# Mutating a minibinder against a Nodularia spumigena aldo/keto reductase

The target is an aldo/keto reductase from Nodularia spumigena.

Target sequence: SVFTYLYTPLIFFVYLLTPFDVIQNSYSFHNRRFEDELAEVCLYENVSLVAYAPLSGGVLTGKYTQSQQSHNFRFNYYSQGELRQKSIASRYVNHKTLESALLFCEIAQREEIPPAALALAWNLQHDYLASSLIGISNPQQLDDIAYLDNYEISEEALSSLEAISKEIPYPMEHGF

Starting binder sequence: MIKFNEEDGRIELDEDGYWMYVIYMKIRGKYIIIEVDKDEFTDEEIKEIDRKVLEIYEASKKN

The predicted pose of the binder on its target:
């Protein structure tokens, strides 16, 4: 499926194109566990991150906080499925991730860019990051990504985002 | 066998049972790697993706 191991051949290909050692891991504003110990080890060992799920399955775009939602939204579909799908949905969409995403989107609005662009810019400004992997579900999402060509995340935006993380650390670990 | 399309930064994955349309978009020395599962898109949507990738690439070169 889109969520699991379609990345393995891609990782081999990225490794062949770059002289750097790479590690593949989930990494987004909502899942910062890589920073606990792995980021420091990677910087010391000159290993770069290939980040999965930089938009946290789309949650960081604010689409799950809107009153008008589509059944085709991945986690709305999952919430009606089998126990495993329901477990995945609740990790990505819960009251903490939704609260964080609302604040995240307010910062994106202030920066005058799409939230998807802010999420990717936030990933890309980390020294250990070599690339971010994103699956798209419609062609218009490319327009949001294109904002990155003319946008570099500001110190003010970074400070505001850190404040969110201090108030709502690890929102995908619902109930802490 | 993995193939790399150097003209537009695309690669195609083959023979392991996965078909993945992969676009490398280089932004200030780093990559956004965009995965397109062609089974999720119509032929017209794939054409639109191709056109947008080219537009983004050309606009990026003008900066």

However plausible they look, the structures and binding effects described here are computed predictions, not measurements.

## Round 1: p.Tyr31Met/p.Lys52Asn

The binder mutations p.Tyr31Met/p.Lys52Asn greatly weaken predicted affinity. The starting design remains the template, the best design so far, on which each round builds.

In the template, Tyr31 pairs its backbone with target Ala130 and Ser132. Lys52, on the binder's helix, lies against target Pro139 and Leu142 and forms a salt bridge with Asp143. A short, neutral asparagine cannot supply that charge pair, which may contribute, but the variant cannot be placed reliably enough to read its contacts.

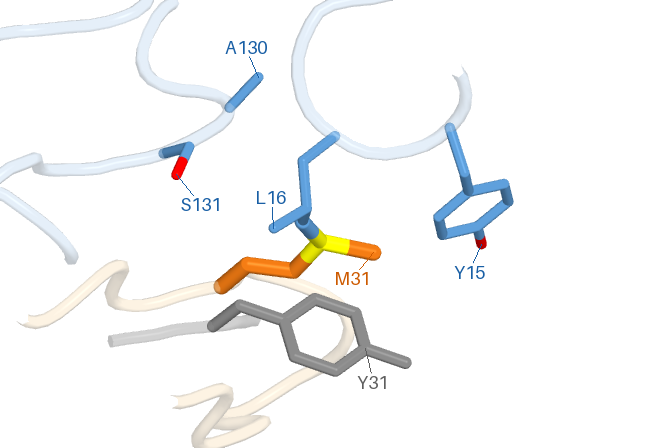
p.Tyr31Met, with the old side chain gray, the new one orange, and target Tyr15, Leu16, Ala130 and Ser131 blue. Throughout, dashed lines are the polar contacts of just the one model drawn; some don't hold up in repeat predictions, and the text doesn't count them.

## Round 2: p.Asp37Phe/p.Asn63Lys

The p.Asp37Phe/p.Asn63Lys variant's predicted grip is about as tight as before, so the template stays. Binder position 37 has no lasting contact with either side chain. At the binder's C-terminus, lysine trades asparagine's hydrogen bonds to target Asp149 and Asn150 for a salt bridge with Asp149, apparently an even exchange.

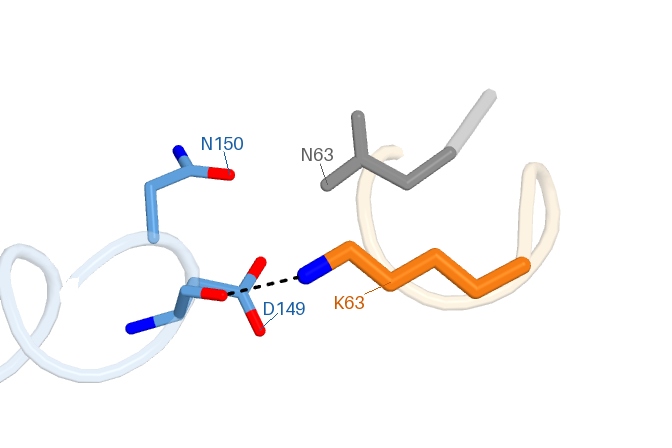
p.Asn63Lys beside target Asp149 and Asn150, with the old binder laid onto the new pose.

## Round 3: p.Ile27Lys/p.Ser60Met

p.Ile27Lys/p.Ser60Met is a predicted gain for binding, and both mutations join the template. On the binder's helix, Ser60 only grazes target Asp149, whereas the longer Met60 rests against both Leu148 and Asp149. In the binder's loop, position 27 gives up packing against target Leu148 and hydrogen bonds to the Asp149 backbone.

Methionine's nonpolar reach is a plausible cause, but the mutations arrive together and the whole binder shifts, also bringing its Met25 onto target Leu124 and its Val53 onto target Leu142.

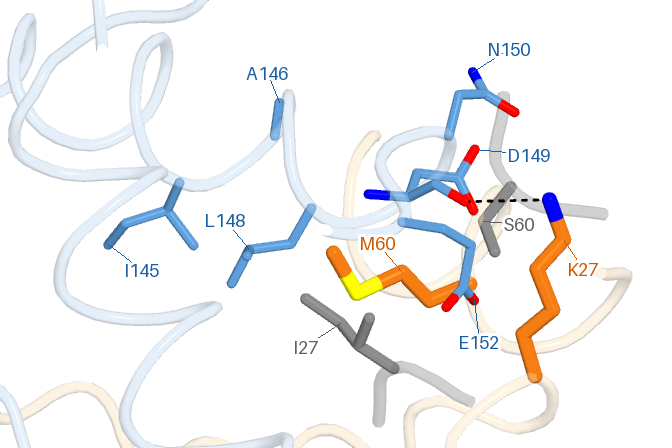
p.Ser60Met and p.Ile27Lys near target Ile145, Ala146, Leu148 and Asp149.

## Round 4: p.Ile11Val/p.Arg28Met/p.Phe41Tyr

p.Ile11Val/p.Arg28Met/p.Phe41Tyr is predicted to weaken binding and is dropped. Binder position 11 still touches target Phe13. Binder Met28 meets target Leu124 but loses arginine's hydrogen bonds to the Leu148 and Tyr151 backbones.

The template's Phe41 spreads across target Ile136 through Pro139. Tyrosine hydrogen bonds to the backbone there but keeps its packing only at Ser137. Either of these binder loop changes could account for the loss.

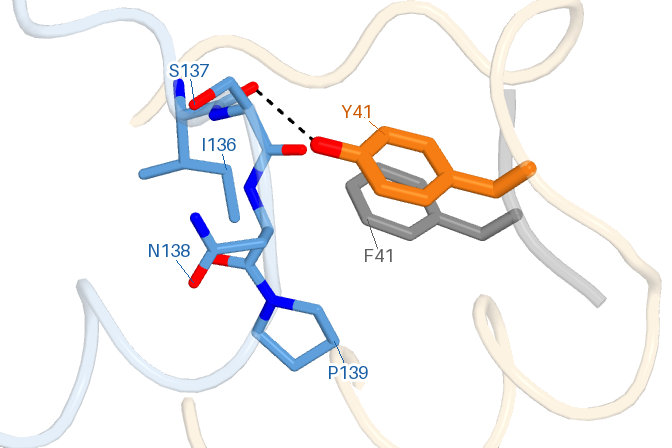
p.Phe41Tyr with target Ile136, Ser137, Asn138 and Pro139.

## Round 5: p.Glu35Ser/p.Glu45Gln

For p.Glu35Ser/p.Glu45Gln, the predicted outcome is essentially unchanged affinity, and the template stays. Binder Ser35 loses contact with target Leu133 but keeps the backbone hydrogen bonds to Ile134 and Ile136. Binder Gln45 leans on target Pro139 just as glutamate does. Neither negative charge seems necessary.

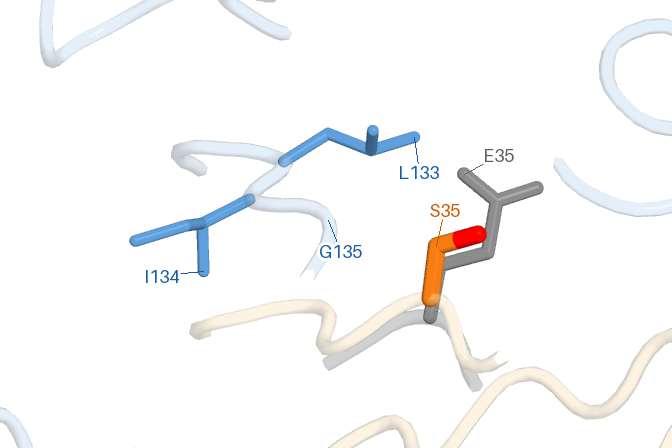
p.Glu35Ser alongside target Leu133, Ile134 and Gly135.

## Round 6: p.Phe4Ile/p.Arg28Trp/p.Val53Tyr

The p.Phe4Ile/p.Arg28Trp/p.Val53Tyr variant is predicted to perform on par with the template and is not kept. Binder Trp28 lies against target Ala121, Leu124 and Gln125, retaining the hydrogen bond to the Leu148 backbone but not to Tyr151. Binder Tyr53 only brushes target Leu142, where valine sits snugly, and position 4 stays out of steady contact. Small gains and losses may cancel.

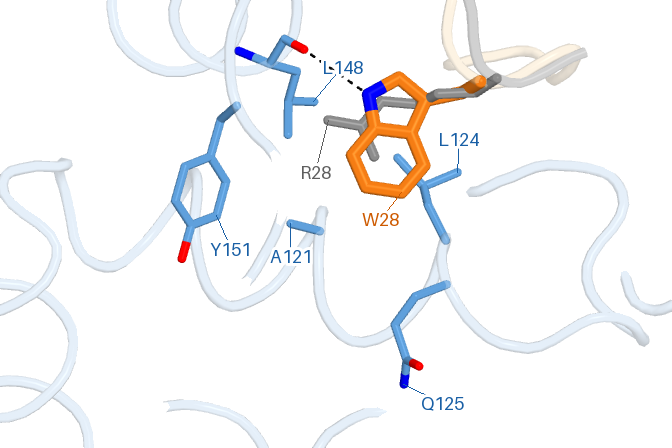
p.Arg28Trp among target Ala121, Leu124, Gln125, Leu148 and Tyr151.

## Round 7: p.Ile33Tyr/p.Phe41Tyr/p.Ala59Arg

p.Ile33Tyr/p.Phe41Tyr/p.Ala59Arg lowers predicted affinity, leaving the template in place. Binder Tyr33 keeps its strand pairing and reaches target Val14, while binder Arg59 adds a salt bridge with target Asp149.

However, binder Tyr41 now engages only target Ile136, which loses its backbone pairing with binder Glu35 and its contact with binder Val36. Fraying at this end of the strand may outweigh the additions.

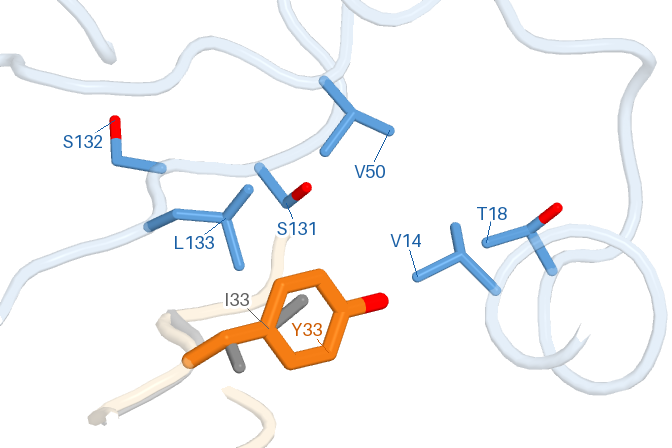
p.Ile33Tyr near target Val14, Ser131, Ser132 and Leu133.

## Round 8: p.Ile2Leu/p.Glu7Tyr/p.Phe41Ser

The p.Ile2Leu/p.Glu7Tyr/p.Phe41Ser variant's modelled grip is looser than before, so it is set aside. Binder Leu2 just skims target Leu17, and binder Tyr7 finds no stable partner. At binder position 41, serine replaces the ring's broad coverage with a hydrogen bond to the target Ser137 backbone. The missing nonpolar surface is the likeliest cost.

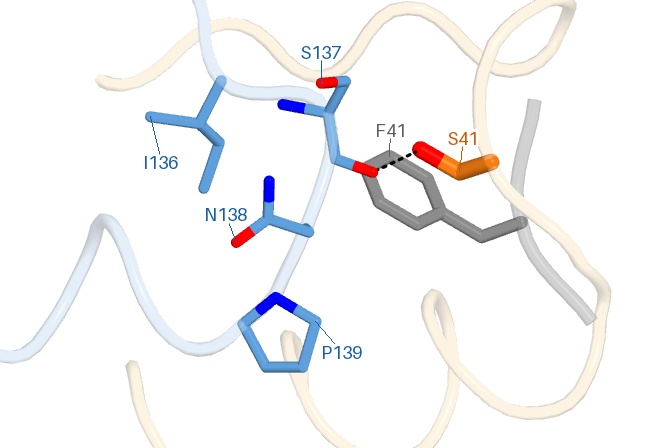
p.Phe41Ser beside target Ile136, Ser137, Asn138 and Pro139.

## Round 9: p.Met25Trp/p.Lys27Asn/p.Lys52Arg

p.Met25Trp/p.Lys27Asn/p.Lys52Arg is a predicted loss for binding and is not carried forward. Binder Trp25 adds target Leu148 to its Leu124 contact, and binder Arg52 preserves the salt bridge with target Asp143.

The binder's loop fares less well: Asn27 lets go of the target Asp149 backbone, and neighboring Arg28 releases that of target Leu148. The bulky tryptophan or shorter asparagine may unsettle this loop, though a cost from Arg52 cannot be excluded.

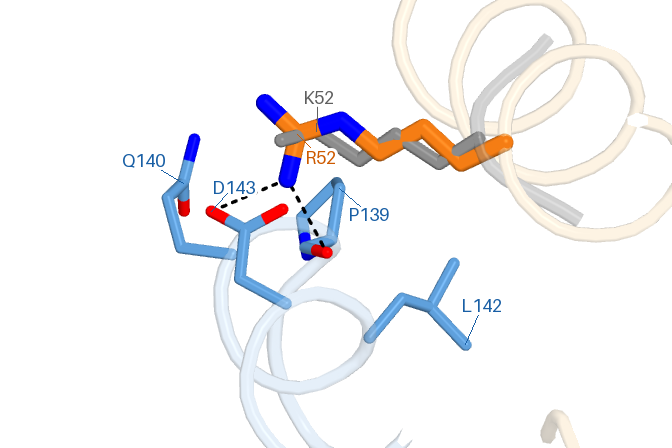
p.Lys52Arg with target Pro139, Gln140, Leu142 and Asp143.

## Round 10: p.Glu7Met/p.Arg28Lys

p.Glu7Met/p.Arg28Lys is predicted to leave binding much as it is, and the template stands. Binder position 7 remains uninvolved. Binder Lys28 keeps the hydrogen bond to the target Tyr151 backbone, rests against Leu148 instead of bonding to it, and gains a salt bridge with Glu152. Another long, positive side chain seems an adequate substitute.

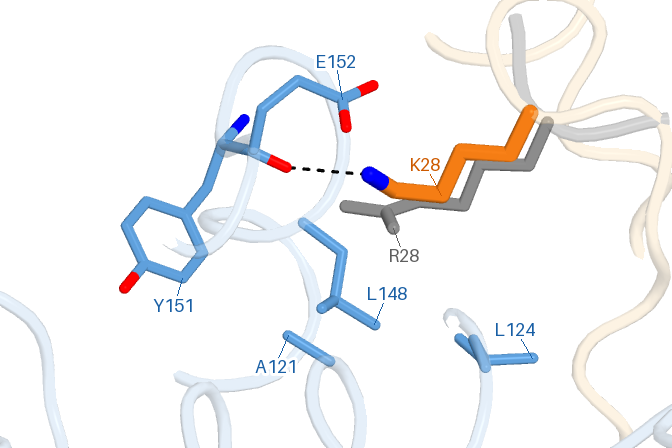
p.Arg28Lys near target Leu124, Leu148, Tyr151 and Glu152.

## Round 11: p.Tyr31His/p.Met60Arg

For p.Tyr31His/p.Met60Arg, the prediction is a loss of affinity, so neither is kept. Binder His31 preserves the strand pairing but loses tyrosine's contacts with target Leu17, Thr18 and Ser131. Binder Arg60 forms a salt bridge with target Asp149 while abandoning Leu148. A charge pair may be poor compensation for nonpolar packing there, although the two effects cannot be separated.

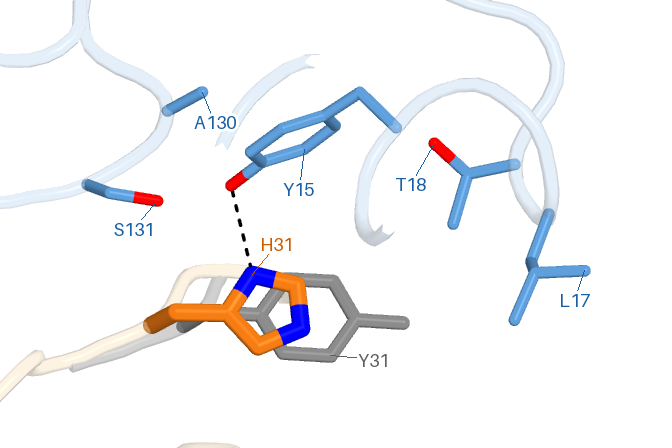
p.Tyr31His among target Leu17, Thr18, Ala130 and Ser131.

## Round 12: p.Met20Asp/p.Lys30Leu/p.Phe41Asn

The p.Met20Asp/p.Lys30Leu/p.Phe41Asn variant is predicted to perform far worse than the template and is discarded. Binder position 20 touches target Leu10 either way.

The template's Lys30 hydrogen bonds to the backbones of target Leu124, His126 and Leu129, where a helix ends. Such sites typically expose carbonyl oxygens that suit lysine's positive tip. Leucine touches target Leu124 and Ala130 but cannot make those bonds. With binder Asn41 also scarcely reaching the target, both ends of the paired strand probably lose support.

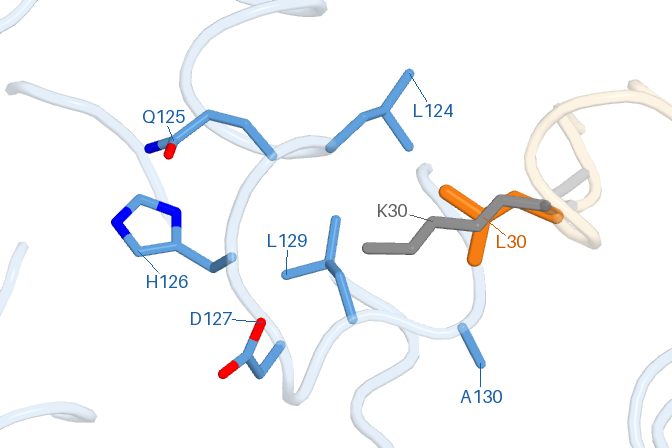
p.Lys30Leu with target Leu124, His126, Leu129 and Ala130.

## Round 13: p.Trp19Tyr/p.Glu35Gln

p.Trp19Tyr/p.Glu35Gln leaves predicted affinity about where it is, and the template is unchanged. Neither aromatic residue at binder position 19 holds a target contact. Binder Gln35 loses the packing against target Leu133 yet still pairs with Ile134 and Ile136. As with serine earlier, the backbone appears to do the work.

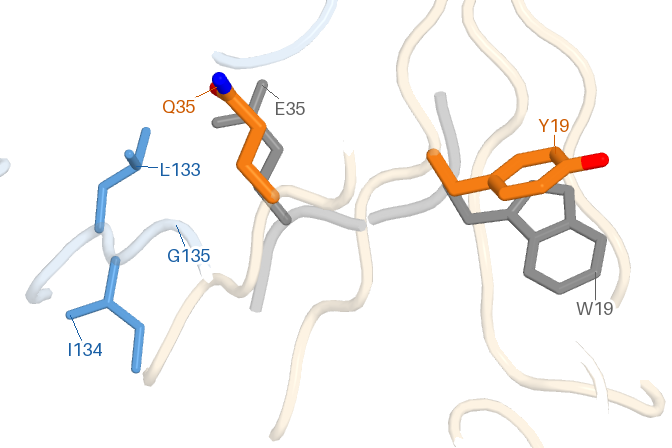
p.Glu35Gln and p.Trp19Tyr, shown with target Leu133, Ile134 and Gly135.

## Round 14: p.Phe4Trp/p.Lys30Phe

The p.Phe4Trp/p.Lys30Phe variant is expected to grip the target more loosely and is dropped. Binder Trp4 picks up target Phe13. Binder Phe30 still touches target Leu124 but forfeits all of lysine's hydrogen bonds, and neighboring Tyr31 loses its pairing with target Ser132. This again suggests that nonpolar bulk cannot replace the amino group.

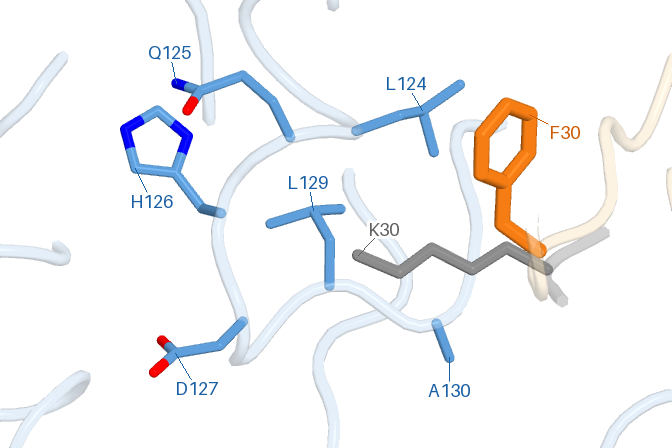
p.Lys30Phe beside target Leu124, His126 and Leu129.

## Round 15: p.Tyr21Phe/p.Ile32Leu/p.Ile46Leu

p.Tyr21Phe/p.Ile32Leu/p.Ile46Leu is a computed gain for binding, and all three mutations enter the template. On the binder's paired strand, Leu32 contacts target Leu120, whereas isoleucine contacts Leu148. Binder positions 21 and 46 have no persistent target contact before or after.

The contacts do not really explain the gain, especially as binder Ile33 and Ile34 lose some packing. A better fit for leucine or better packing within the binder are both possible.

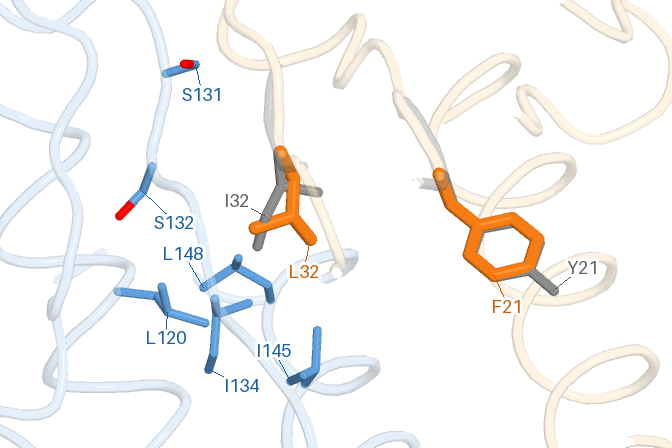
p.Ile32Leu and p.Tyr21Phe, shown with target Leu120, Ile134, Ile145 and Leu148.

## Round 16: p.Phe4Met/p.Lys30Thr/p.Lys52Leu

p.Phe4Met/p.Lys30Thr/p.Lys52Leu is predicted to weaken binding sharply, so the template holds. Binder Met4 gains target Phe13, but Thr30 touches only target Ala130 and loses the hydrogen bonds at the helix end. Binder Leu52 sits against target Pro139 and Leu142 with no salt bridge to Asp143. Removing two polar anchors at once probably explains the size of the drop.

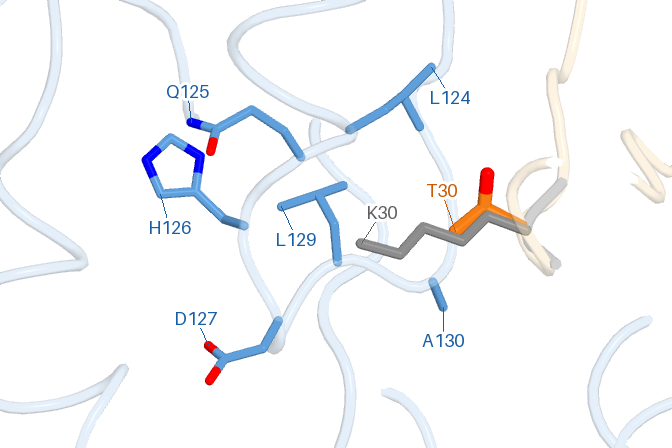
p.Lys30Thr near target Leu124, His126, Leu129 and Ala130.

## Round 17: p.Lys26Ile/p.Tyr31Glu/p.Tyr57Glu

For p.Lys26Ile/p.Tyr31Glu/p.Tyr57Glu, the prediction is no real change in affinity, and the template stays. Binder positions 26 and 57 remain off the interface. Binder Glu31 keeps the strand pairing and swaps a hydrogen bond to the target Leu17 backbone for one to Ser131. Tyrosine thus seems replaceable, which casts some suspicion on the partner mutations in rounds 1 and 11.

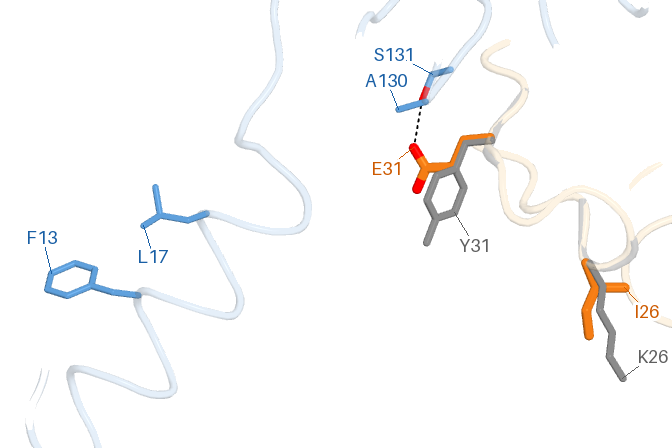
p.Tyr31Glu and p.Lys26Ile, shown with target Phe13, Leu17, Ala130 and Ser131.

## Round 18: p.Ile2Phe/p.Phe41Met

The p.Ile2Phe/p.Phe41Met variant is predicted to roughly match the template and is not adopted. Binder Phe2 gains contact with target Phe13, while binder Met41 covers target Ser137 and Asn138 but leaves Ile136 and Pro139. A sizeable nonpolar side chain may be enough here, unless the new Phe2 contact masks a cost.

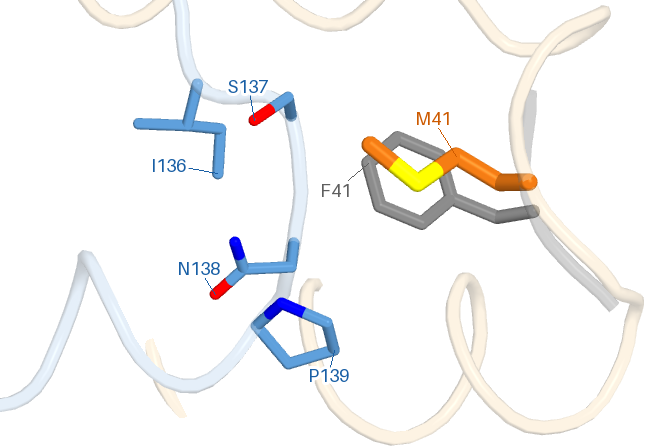
p.Phe41Met with target Ile136, Ser137, Asn138 and Pro139.

## The final design and what the target wants

The best design is the template from round 15, carrying p.Tyr21Phe/p.Ile27Lys/p.Ile32Leu/p.Ile46Leu/p.Ser60Met. It is predicted to bind far better than the starting design, and its interface is modelled with confidence.

Final binder sequence: MIKFNEEDGRIELDEDGYWMFVIYMKKRGKYLIIEVDKDEFTDEELKEIDRKVLEIYEAMKKN

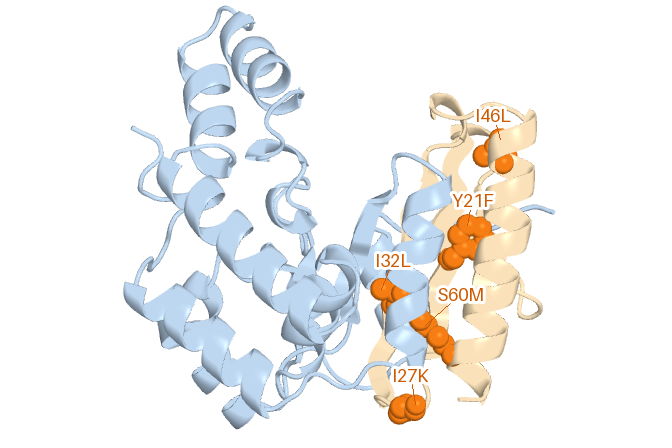
The whole final complex, with the target pale blue, the binder pale orange, and side chains that differ from the start as orange spheres.

The predictions favor a binder strand whose positions 31, 33 and 35 pair backbone to backbone with target Ala130, Ser132, Ile134 and Ile136. Side chains at 31 and 35 have some freedom. The alternating binder residues Leu32, Ile34 and Val36 present nonpolar groups to target Leu120, Leu142 and Ile136, respectively.

Around that strand, they favor binder Lys30 for the target backbone at Leu124, His126 and Leu129, and phenylalanine, or perhaps methionine, at binder position 41. The binder's helix does best with Lys52 facing target Asp143, nonpolar residues at 49, 53 and 56 around target Leu142, and Met60 reaching target Leu148. Binder position 28 accepts arginine, lysine or tryptophan, all able to donate a hydrogen bond to the target backbone.

The predictions argue against replacing binder Lys30 or Lys52, putting tyrosine or small polar residues at 41, or trading nonpolar packing for a salt bridge to target Asp149. Because every round changes several residues, these preferences are inferences, best supported at binder positions 30 and 41.